# Mutating a minibinder against a Bacillota tunicamycin resistance protein

The binder covers a surface where a sheet edge meets neighboring helices on the target, a partial tunicamycin resistance protein from Bacillota. Hydrophobic side chains line this surface, with arginines around its rim. Every structure and every effect on binding here is computed by a prediction model, and none is measured.

Target sequence: MIIWINGTFGVGKTETAKILHKRIPNSYLYDPEEVGFLIRKQLPVELCEEDFQDHEEWRMWNYHLLKKITTETEKIVIVPMTLTNEQYYQEIIGRLKKEGIQLHHFTLVAEPQTIIDRLKKRGDEDNKFIVNRIEKM

Starting binder, 83 residues: VEEVEGSIEVPDLDETITYNLYLFDEDNEDGLLMIIEFTDEDGNTAWFVVYRDGDDIVIEELTDENAALYFALSIEVYLEYMQ

A model of the two together, with the target as the first chain:
Amino acid sequence: MIIWINGTFGVGKTETAKILHKRIPNSYLYDPEEVGFLIRKQLPVELCEEDFQDHEEWRMWNYHLLKKITTETEKIVIVPMTLTNEQYYQEIIGRLKKEGIQLHHFTLVAEPQTIIDRLKKRGDEDNKFIVNRIEKM
Amino acid sequence: VEEVEGSIEVPDLDETITYNLYLFDEDNEDGLLMIIEFTDEDGNTAWFVVYRDGDDIVIEELTDENAALYFALSIEVYLEYMQ
Repeated sequence: MIIWINGTFGVGKTETAKILHKRIPNSYLYDPEEVGFLIRKQLPVELCEEDFQDHEEWRMWNYHLLKKITTETEKIVIVPMTLTNEQYYQEIIGRLKKEGIQLHHFTLVAEPQTIIDRLKKRGDEDNKFIVNRIEKM
Repeated sequence: VEEVEGSIEVPDLDETITYNLYLFDEDNEDGLLMIIEFTDEDGNTAWFVVYRDGDDIVIEELTDENAALYFALSIEVYLEYMQ
């Protein structure tokens, strides 16, 4: 199983993943940026992209390593990484899911209240109860 | 909406966090899955909303400065109840 943790810079993805790794038995903290550092060490500078994710090798190697860990071990793999490009998402996460690997993709949001504003507009009786409790805080 | 109570031990803090969980039907128009109210041993509360957006599971923090712990706890609650 893969727990993928997405979110904007500064939301606490890495810290969340570290806490989760301490709490989940038989978990493995996987850092996709290590593949990026390897690529930058081996490629001549004129071949390096500014963003690790733009390297086909970065996408391909992370896919293969994640597949290997999840198919050859019983580990719960925790992956803190922002991956918002649709093509790159499909080349890694989409492909792993299509091949039957259990993957949960979580996006962490520290911004106020988008869902609460939608609940208020709906006016559903259950929604009103929940919104009233939250607003009394 | 189903309301469930639970608790999680956090040994690193020598603390038990209690929670109230509001579970929503799978066919919810807004994609809403759960709302979680965490309460620490001092009575401080934090609110989190978990909803589905396509293939994505979004966790929104509503109230708190100690977000990384509660984000991690919210993921654990999701895995326990939502599969």

The binder's fifth strand pairs with target His105, Thr107 and Val109. Its helix lies against target Ile19, Leu20 and Phe106, while its sheet covers target Ile115, Ile130 and Ile134. Mutations are always in the binder, and each mutant is built on and compared with the reference, the best design so far.

## 1. Position 75

The mutation is isoleucine 75 to leucine, at a helix position packed against target Ile5, Leu20 and Phe106. Predicted affinity is essentially unchanged, and the reference stays. Leucine keeps these contacts and adds target Ile3, so either aliphatic shape seems to fit.

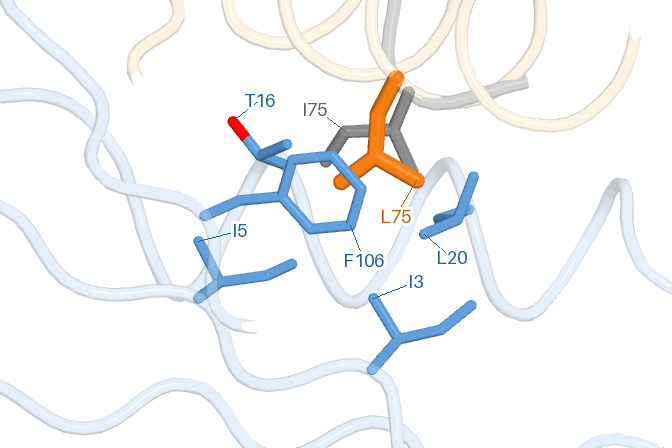
Isoleucine 75 to leucine near target Ile5, Leu20 and Phe106, with the old side chain gray, the new one orange and target residues blue. Here and below, any dashes link polar atoms that lie close in one sampled model; the description keeps to bonds found in a majority of the models.

## 2. Positions 8, 30 and 60

This mutant changes isoleucine 8 to leucine, aspartate 30 to glutamate and glutamate 60 to lysine. Ile8 grazes target Arg23, Asp30 forms a salt bridge with target Arg122, and Glu60 rests on target Val109 and Ile115. The mutant scores level with the reference and is dropped. Glu30 loses its partner while Lys60 pairs with target Glu111, changes that may cancel.

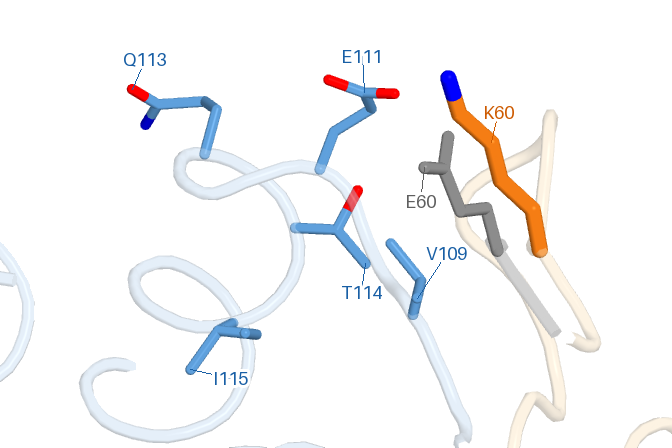
Glutamate 60 to lysine near target Val109, Glu111 and Ile115.

## 3. Position 9

In the first strand, glutamate 9 to glutamine alters a residue whose backbone hydrogen-bonds to target Arg23. The mutation is predicted to improve binding and gives the new reference. The backbone bond persists, so the contacts do not explain the gain.

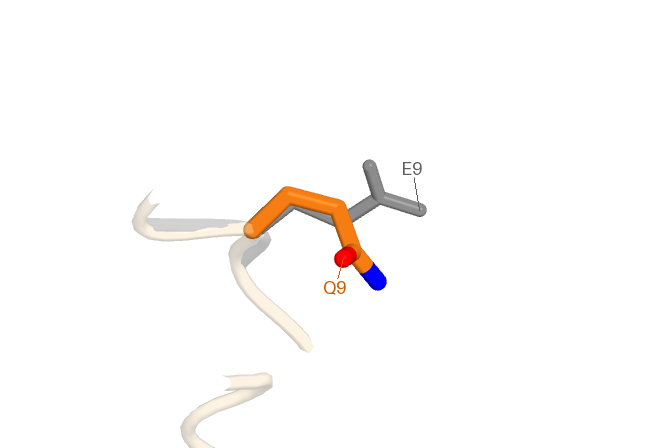
Glutamate 9 to glutamine, with no target residue close enough to draw.

## 4. Positions 29, 69 and 76

Here the mutations are glutamate 29 to histidine, leucine 69 to aspartate and glutamate 76 to aspartate. Glu29 brushes target Arg122, Leu69 covers target Ile19, and Glu76 pairs with target Arg23. Predicted affinity falls sharply, with no reliable pose, and the reference stays. A charge against Ile19 and a shorter reach toward Arg23 are both plausible causes.

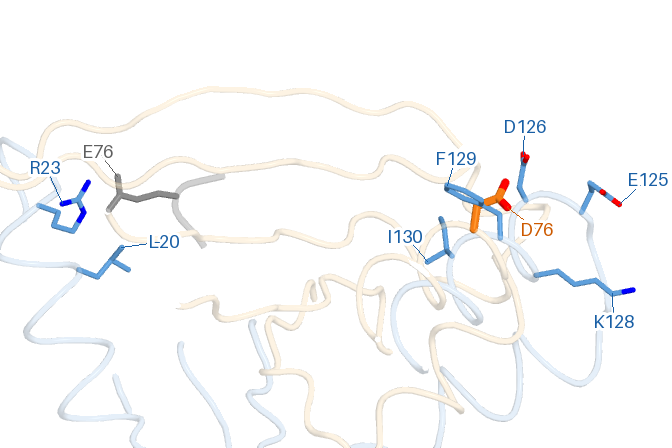
Glutamate 76 to aspartate, overlaid on the earlier pose near target Leu20 and Arg23.

## 5. Positions 24, 37 and 72

Phenylalanine 24 to glutamine joins glutamate 37 to tyrosine and alanine 72 to tryptophan. The original residues contact target Ile130, Arg133 and the Ile19/Leu20 pair, respectively. The calculation strongly disfavors the set, which is discarded, and cannot place the binder with confidence. Lost hydrophobic cover, a lost salt bridge or crowding beneath the helix could each contribute.

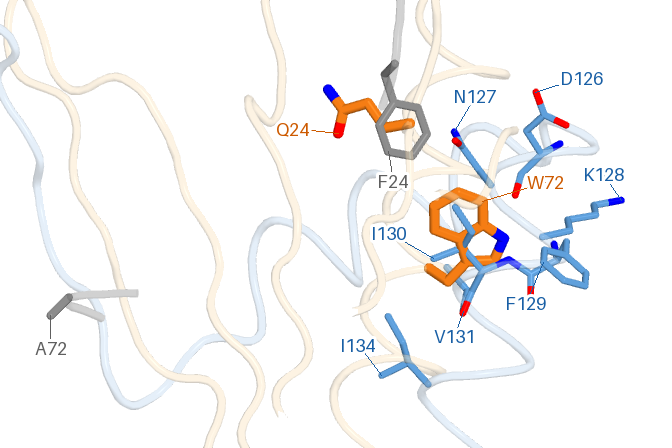
Alanine 72 to tryptophan and phenylalanine 24 to glutamine, overlaid on the earlier pose with target Phe129, Ile130 and Ile134.

## 6. Positions 35, 63 and 75

The changes are isoleucine 35 to threonine, threonine 63 to tyrosine and isoleucine 75 to tryptophan. Ile35 touches target Ile130, Thr63 skims target Met137, and Ile75 sits among target Ile5, Leu20 and Phe106. The mutant scores below the reference and is set aside. Thr35 and Tyr63 make no lasting contact, and Trp75 trades target Ile5 for Ile3 and Ile24. Binder Ile59 also loses target Phe106, suggesting disturbed packing.

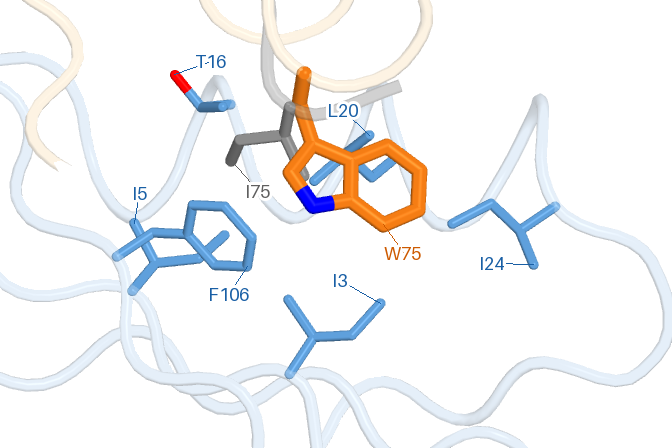
Isoleucine 75 to tryptophan among target Ile3, Leu20, Ile24 and Phe106.

## 7. Positions 24, 59 and 75

This set comprises phenylalanine 24 to alanine, isoleucine 59 to phenylalanine and isoleucine 75 to alanine. Phe24 covers target Ile130, both isoleucines touch target Phe106, and Ile59 also pairs with the target's strand. It is predicted to impair binding severely and is dropped. No dependable pose emerges, perhaps because the alanines leave cavities while Phe59 crowds the strand junction.

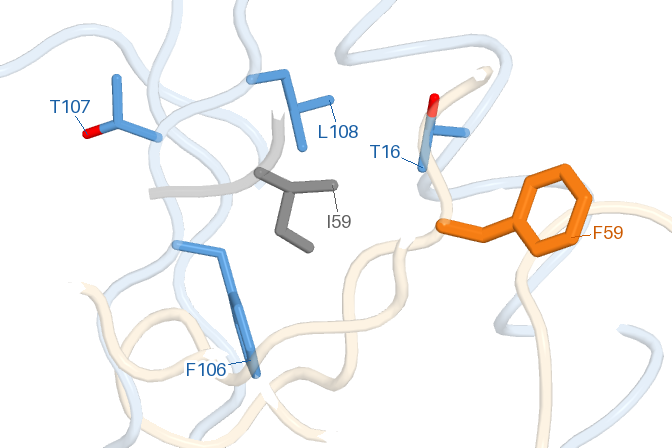
Isoleucine 59 to phenylalanine, overlaid on the earlier pose near target Phe106, Thr107 and Leu108.

## 8. Position 10

Valine 10 to leucine enlarges a strand residue that only grazes target Arg23. The computed effect is neutral, so valine stays. Leucine is equally peripheral, and the loss of a salt bridge between binder Asp12 and target Lys22 has no apparent cost.

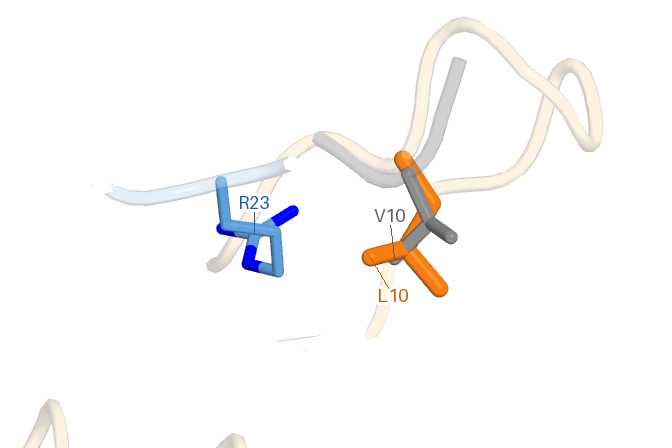
Valine 10 to leucine beside target Arg23.

## 9. Positions 1, 10 and 62

Valine 1 to tyrosine accompanies valine 10 to tryptophan and leucine 62 to glycine. Val1 touches target Asp126, Val10 lies near target Arg23, and Leu62 packs against target Ile116 and Ile134. Predicted affinity holds steady, as does the reference. Tyr1 reaches target Ile130 and Trp10 reaches target Ile19, possibly offsetting the packing lost with Gly62.

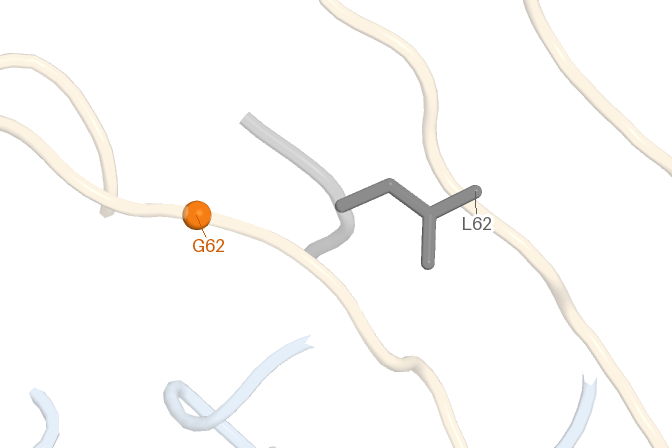
Leucine 62 to glycine, with the old binder overlaid on the new pose and no target residue close enough to draw.

## 10. Positions 61, 62 and 83

The mutant combines glutamate 61 to arginine, leucine 62 to glycine and glutamine 83 to asparagine. Glu61 bonds to target Val109 through its backbone, Leu62 contacts target Ile116 and Ile134, and Gln83 brushes target His104. Predicted affinity rises substantially, making this the reference.

Arg61 keeps the strand pairing, Gly62 and Asn83 have no steady partners, and binder Glu60 gains a hydrogen bond to the backbone of target Ile115. A more flexible loop may let the strand settle, but Gly62 also appears in the neutral mutant 9 and cannot take sole credit.

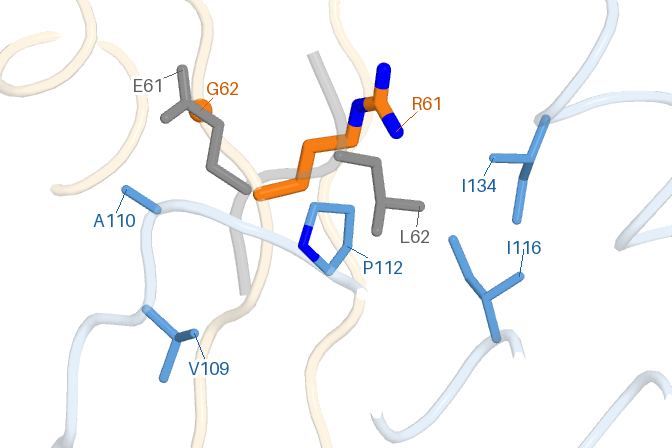
Glutamate 61 to arginine and leucine 62 to glycine near target Val109, Ile116 and Ile134.

## 11. Positions 9, 61 and 71

Glutamine 9 to glutamate comes with arginine 61 to isoleucine and phenylalanine 71 to tyrosine. The backbones of Gln9 and Arg61 bond to target Arg23 and Val109, respectively, and Phe71 contacts target Val11, Thr16 and Leu108. The mutant scores alongside the reference and is not kept. Ile61 packs against target Ala110, and Tyr71 hydrogen-bonds to the backbone of target Val109 and Ala110. Undoing the favorable Gln9 may mask a benefit.

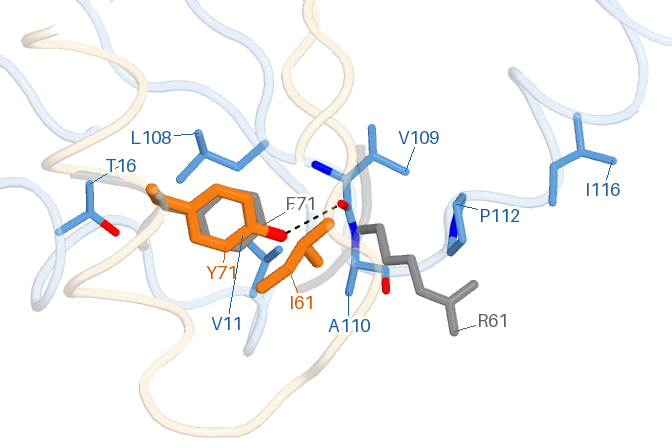
Phenylalanine 71 to tyrosine and arginine 61 to isoleucine near target Leu108, Val109 and Ala110.

## 12. Position 75

Isoleucine 75 to proline replaces the helix residue facing target Ile5, Leu20 and Phe106. This is computed to be highly unfavorable, leaving the pose uncertain, and isoleucine stays. Proline lacks a backbone amide hydrogen and probably distorts the helix while filling the site poorly.

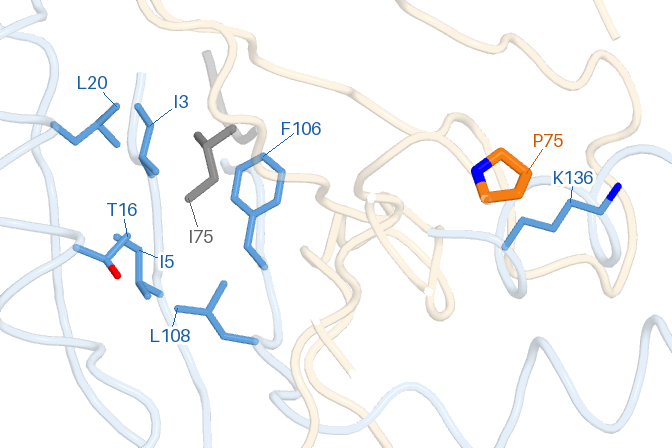
Isoleucine 75 to proline, overlaid on the earlier pose near target Ile5, Leu20 and Phe106.

## 13. Position 10

Valine 10 to leucine, at the fringe of target Arg23, is now tried on the current reference. The calculation shows no preference, and valine remains. Leucine again makes little contact. Binder Glu60 loses its bond to target Ile115, suggesting that this bond is dispensable.

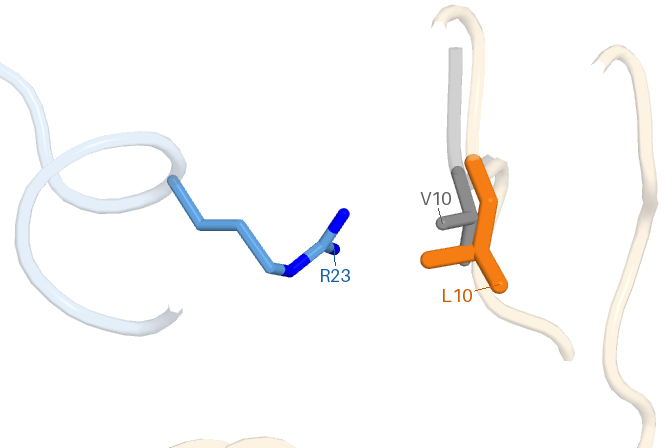
Valine 10 to leucine next to target Arg23.

## 14. Position 47

Tryptophan 47 to phenylalanine shrinks a sheet residue lying on target Ile134 and Met137. Predicted affinity falls, so tryptophan stays. Phenylalanine touches the same residues, leaving the contacts uninformative, though its ring may fit them less closely.

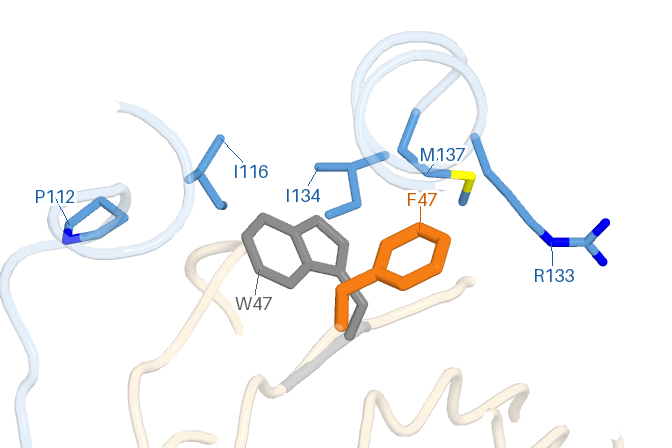
Tryptophan 47 to phenylalanine near target Arg133, Ile134 and Met137.

## 15. Positions 51, 57 and 60

The mutations are tyrosine 51 to valine, isoleucine 57 to glutamate and glutamate 60 to aspartate. Tyr51 covers target Ile115, Ile57 pairs with the target's strand and touches its Phe106, and Glu60 contacts target Val109, Pro112 and Ile115. The calculation disfavors the mutant, and the reference stands. Val51 shifts to target Arg118, Asp60 loses Pro112, and Glu57 keeps the pairing but places a charge against Phe106. Poorer hydrophobic cover is a likely cause.

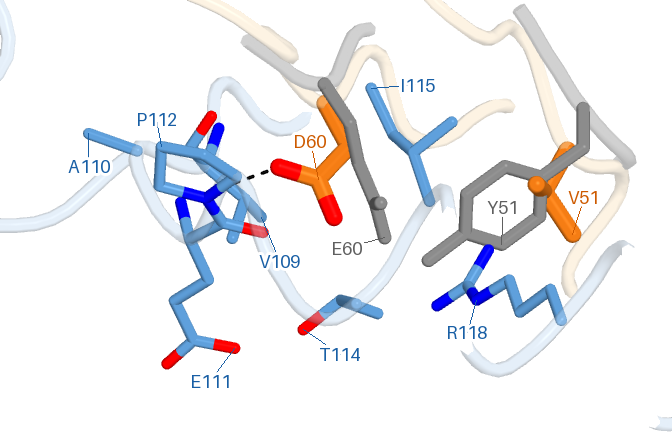
Glutamate 60 to aspartate and tyrosine 51 to valine near target Val109, Ile115 and Arg118.

## 16. Position 56

Aspartate 56 to glutamine alters a strand residue hydrogen-bonded to target His105 and Thr107. Predicted binding is about the same, and aspartate stays. Glutamine retains the Thr107 bond and leans on His105, so a negative charge seems unnecessary.

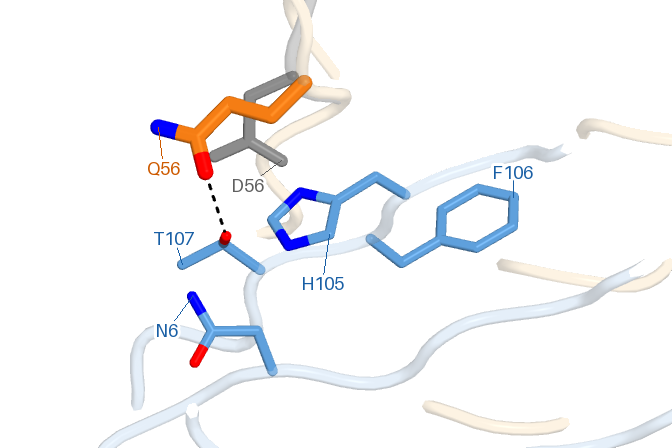
Aspartate 56 to glutamine beside target His105 and Thr107.

## 17. Positions 47, 61 and 64

Tryptophan 47 to isoleucine is combined with arginine 61 to alanine and aspartate 64 to valine. Trp47 rests on target Ile134 and Met137, Arg61 pairs with target Val109, and Asp64 has no regular partner. The mutant scores above the reference and replaces it.

Ile47 adds target Arg133, Ala61 adds target Ala110, and Val64 still lacks a steady contact. Binder Val49 now reaches target Ile134, so the sheet may sit closer. Given the phenylalanine result, any benefit at 47 probably reflects shape more than reduced size, though no mutation is isolated.

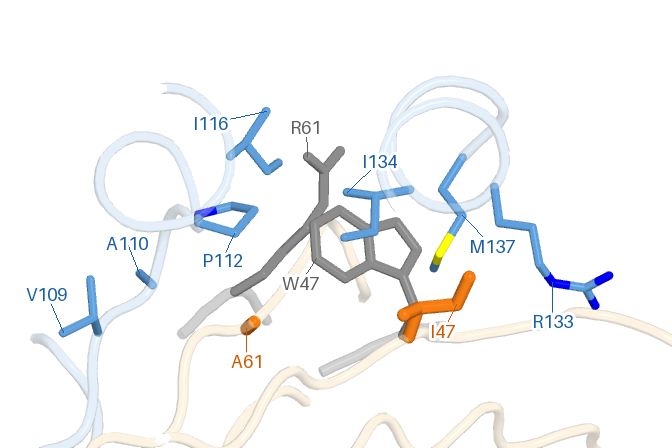
Arginine 61 to alanine and tryptophan 47 to isoleucine near target Ala110, Arg133, Ile134 and Met137.

## 18. Positions 29, 55 and 63

Three loop changes come together: glutamate 29 to proline, aspartate 55 to glycine and threonine 63 to lysine. Glu29 now pairs with target Arg122, Asp55 skims target Tyr89, Lys97 and His105, and Thr63 grazes target Met137. The set is computed to be neutral and is not kept. Pro29 still touches Arg122 without the salt bridge, and a backbone bond from Gly55 to Lys97 may compensate.

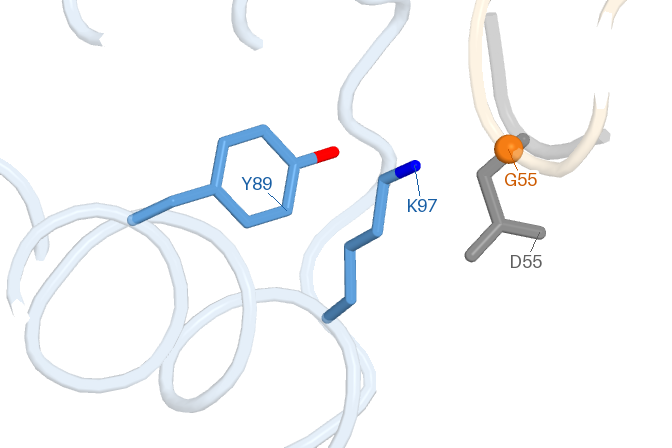
Aspartate 55 to glycine near target Tyr89 and Lys97.

## 19. Position 55

Aspartate 55 to arginine reverses a loop charge at the margin of target Tyr89, Lys97 and His105. Predicted affinity barely moves, and the reference stays. Arginine pairs with target Glu86 and lies on Tyr89, but water probably competes for such peripheral contacts.

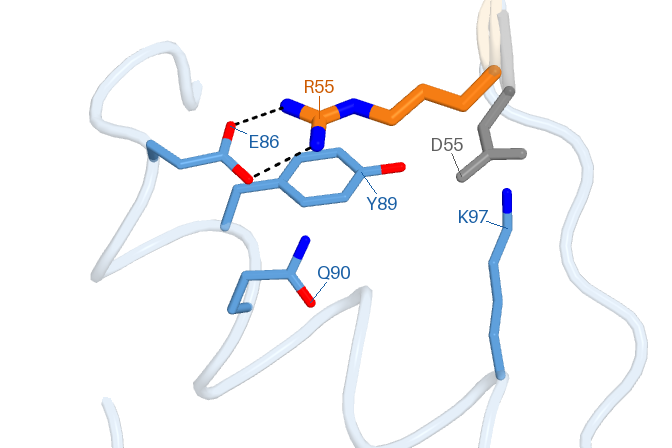
Aspartate 55 to arginine near target Glu86, Tyr89 and Lys97.

## What the predictions favor

The best design is mutant 17, which scores far above the start with a confidently predicted interface. It carries Gln9, Ile47, Ala61, Gly62, Val64 and Asn83.

Final binder: VEEVEGSIQVPDLDETITYNLYLFDEDNEDGLLMIIEFTDEDGNTAIFVVYRDGDDIVIEAGTVENAALYFALSIEVYLEYMN

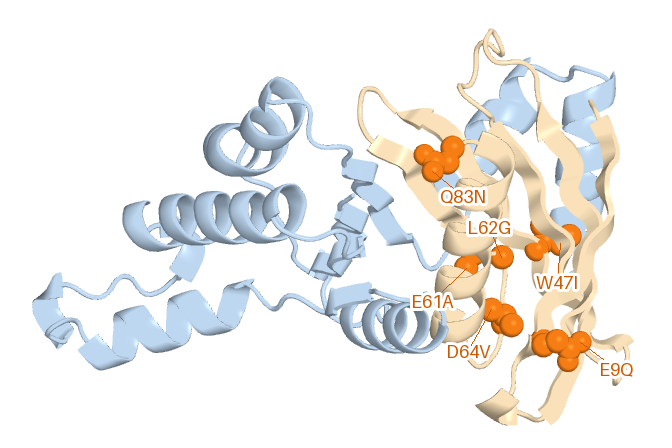
The final complex, with the target pale blue, the binder pale orange and side chains differing from the start as orange spheres.

The predictions favor a binder strand that pairs with target His105, Thr107 and Val109 through positions 57, 59 and 61, with aliphatic side chains at 57 and 59 against target Phe106. Position 61 accepts varied side chains and can be followed by glycine.

On the binder helix, they favor isoleucine or leucine at 75 against target Ile5, Leu20 and Phe106, and tolerate phenylalanine or tyrosine at 71. Hydrophobic Leu69 and small Ala72 face target Ile19. On the binder sheet, Phe24 and Ile35 cover target Ile130, Tyr51 covers target Ile115, and isoleucine or tryptophan suits 47 against target Ile134. Binder Asp30, Glu37 and Glu76 meet target Arg122, Arg133 and Arg23, while glutamine is favored over glutamate at 9.

Extra contacts at the rim bring little predicted gain. The clearest choices to avoid are proline at 75 and phenylalanine at 47. Combined mutations also argue against charges on the hydrophobic patches and large size changes within them.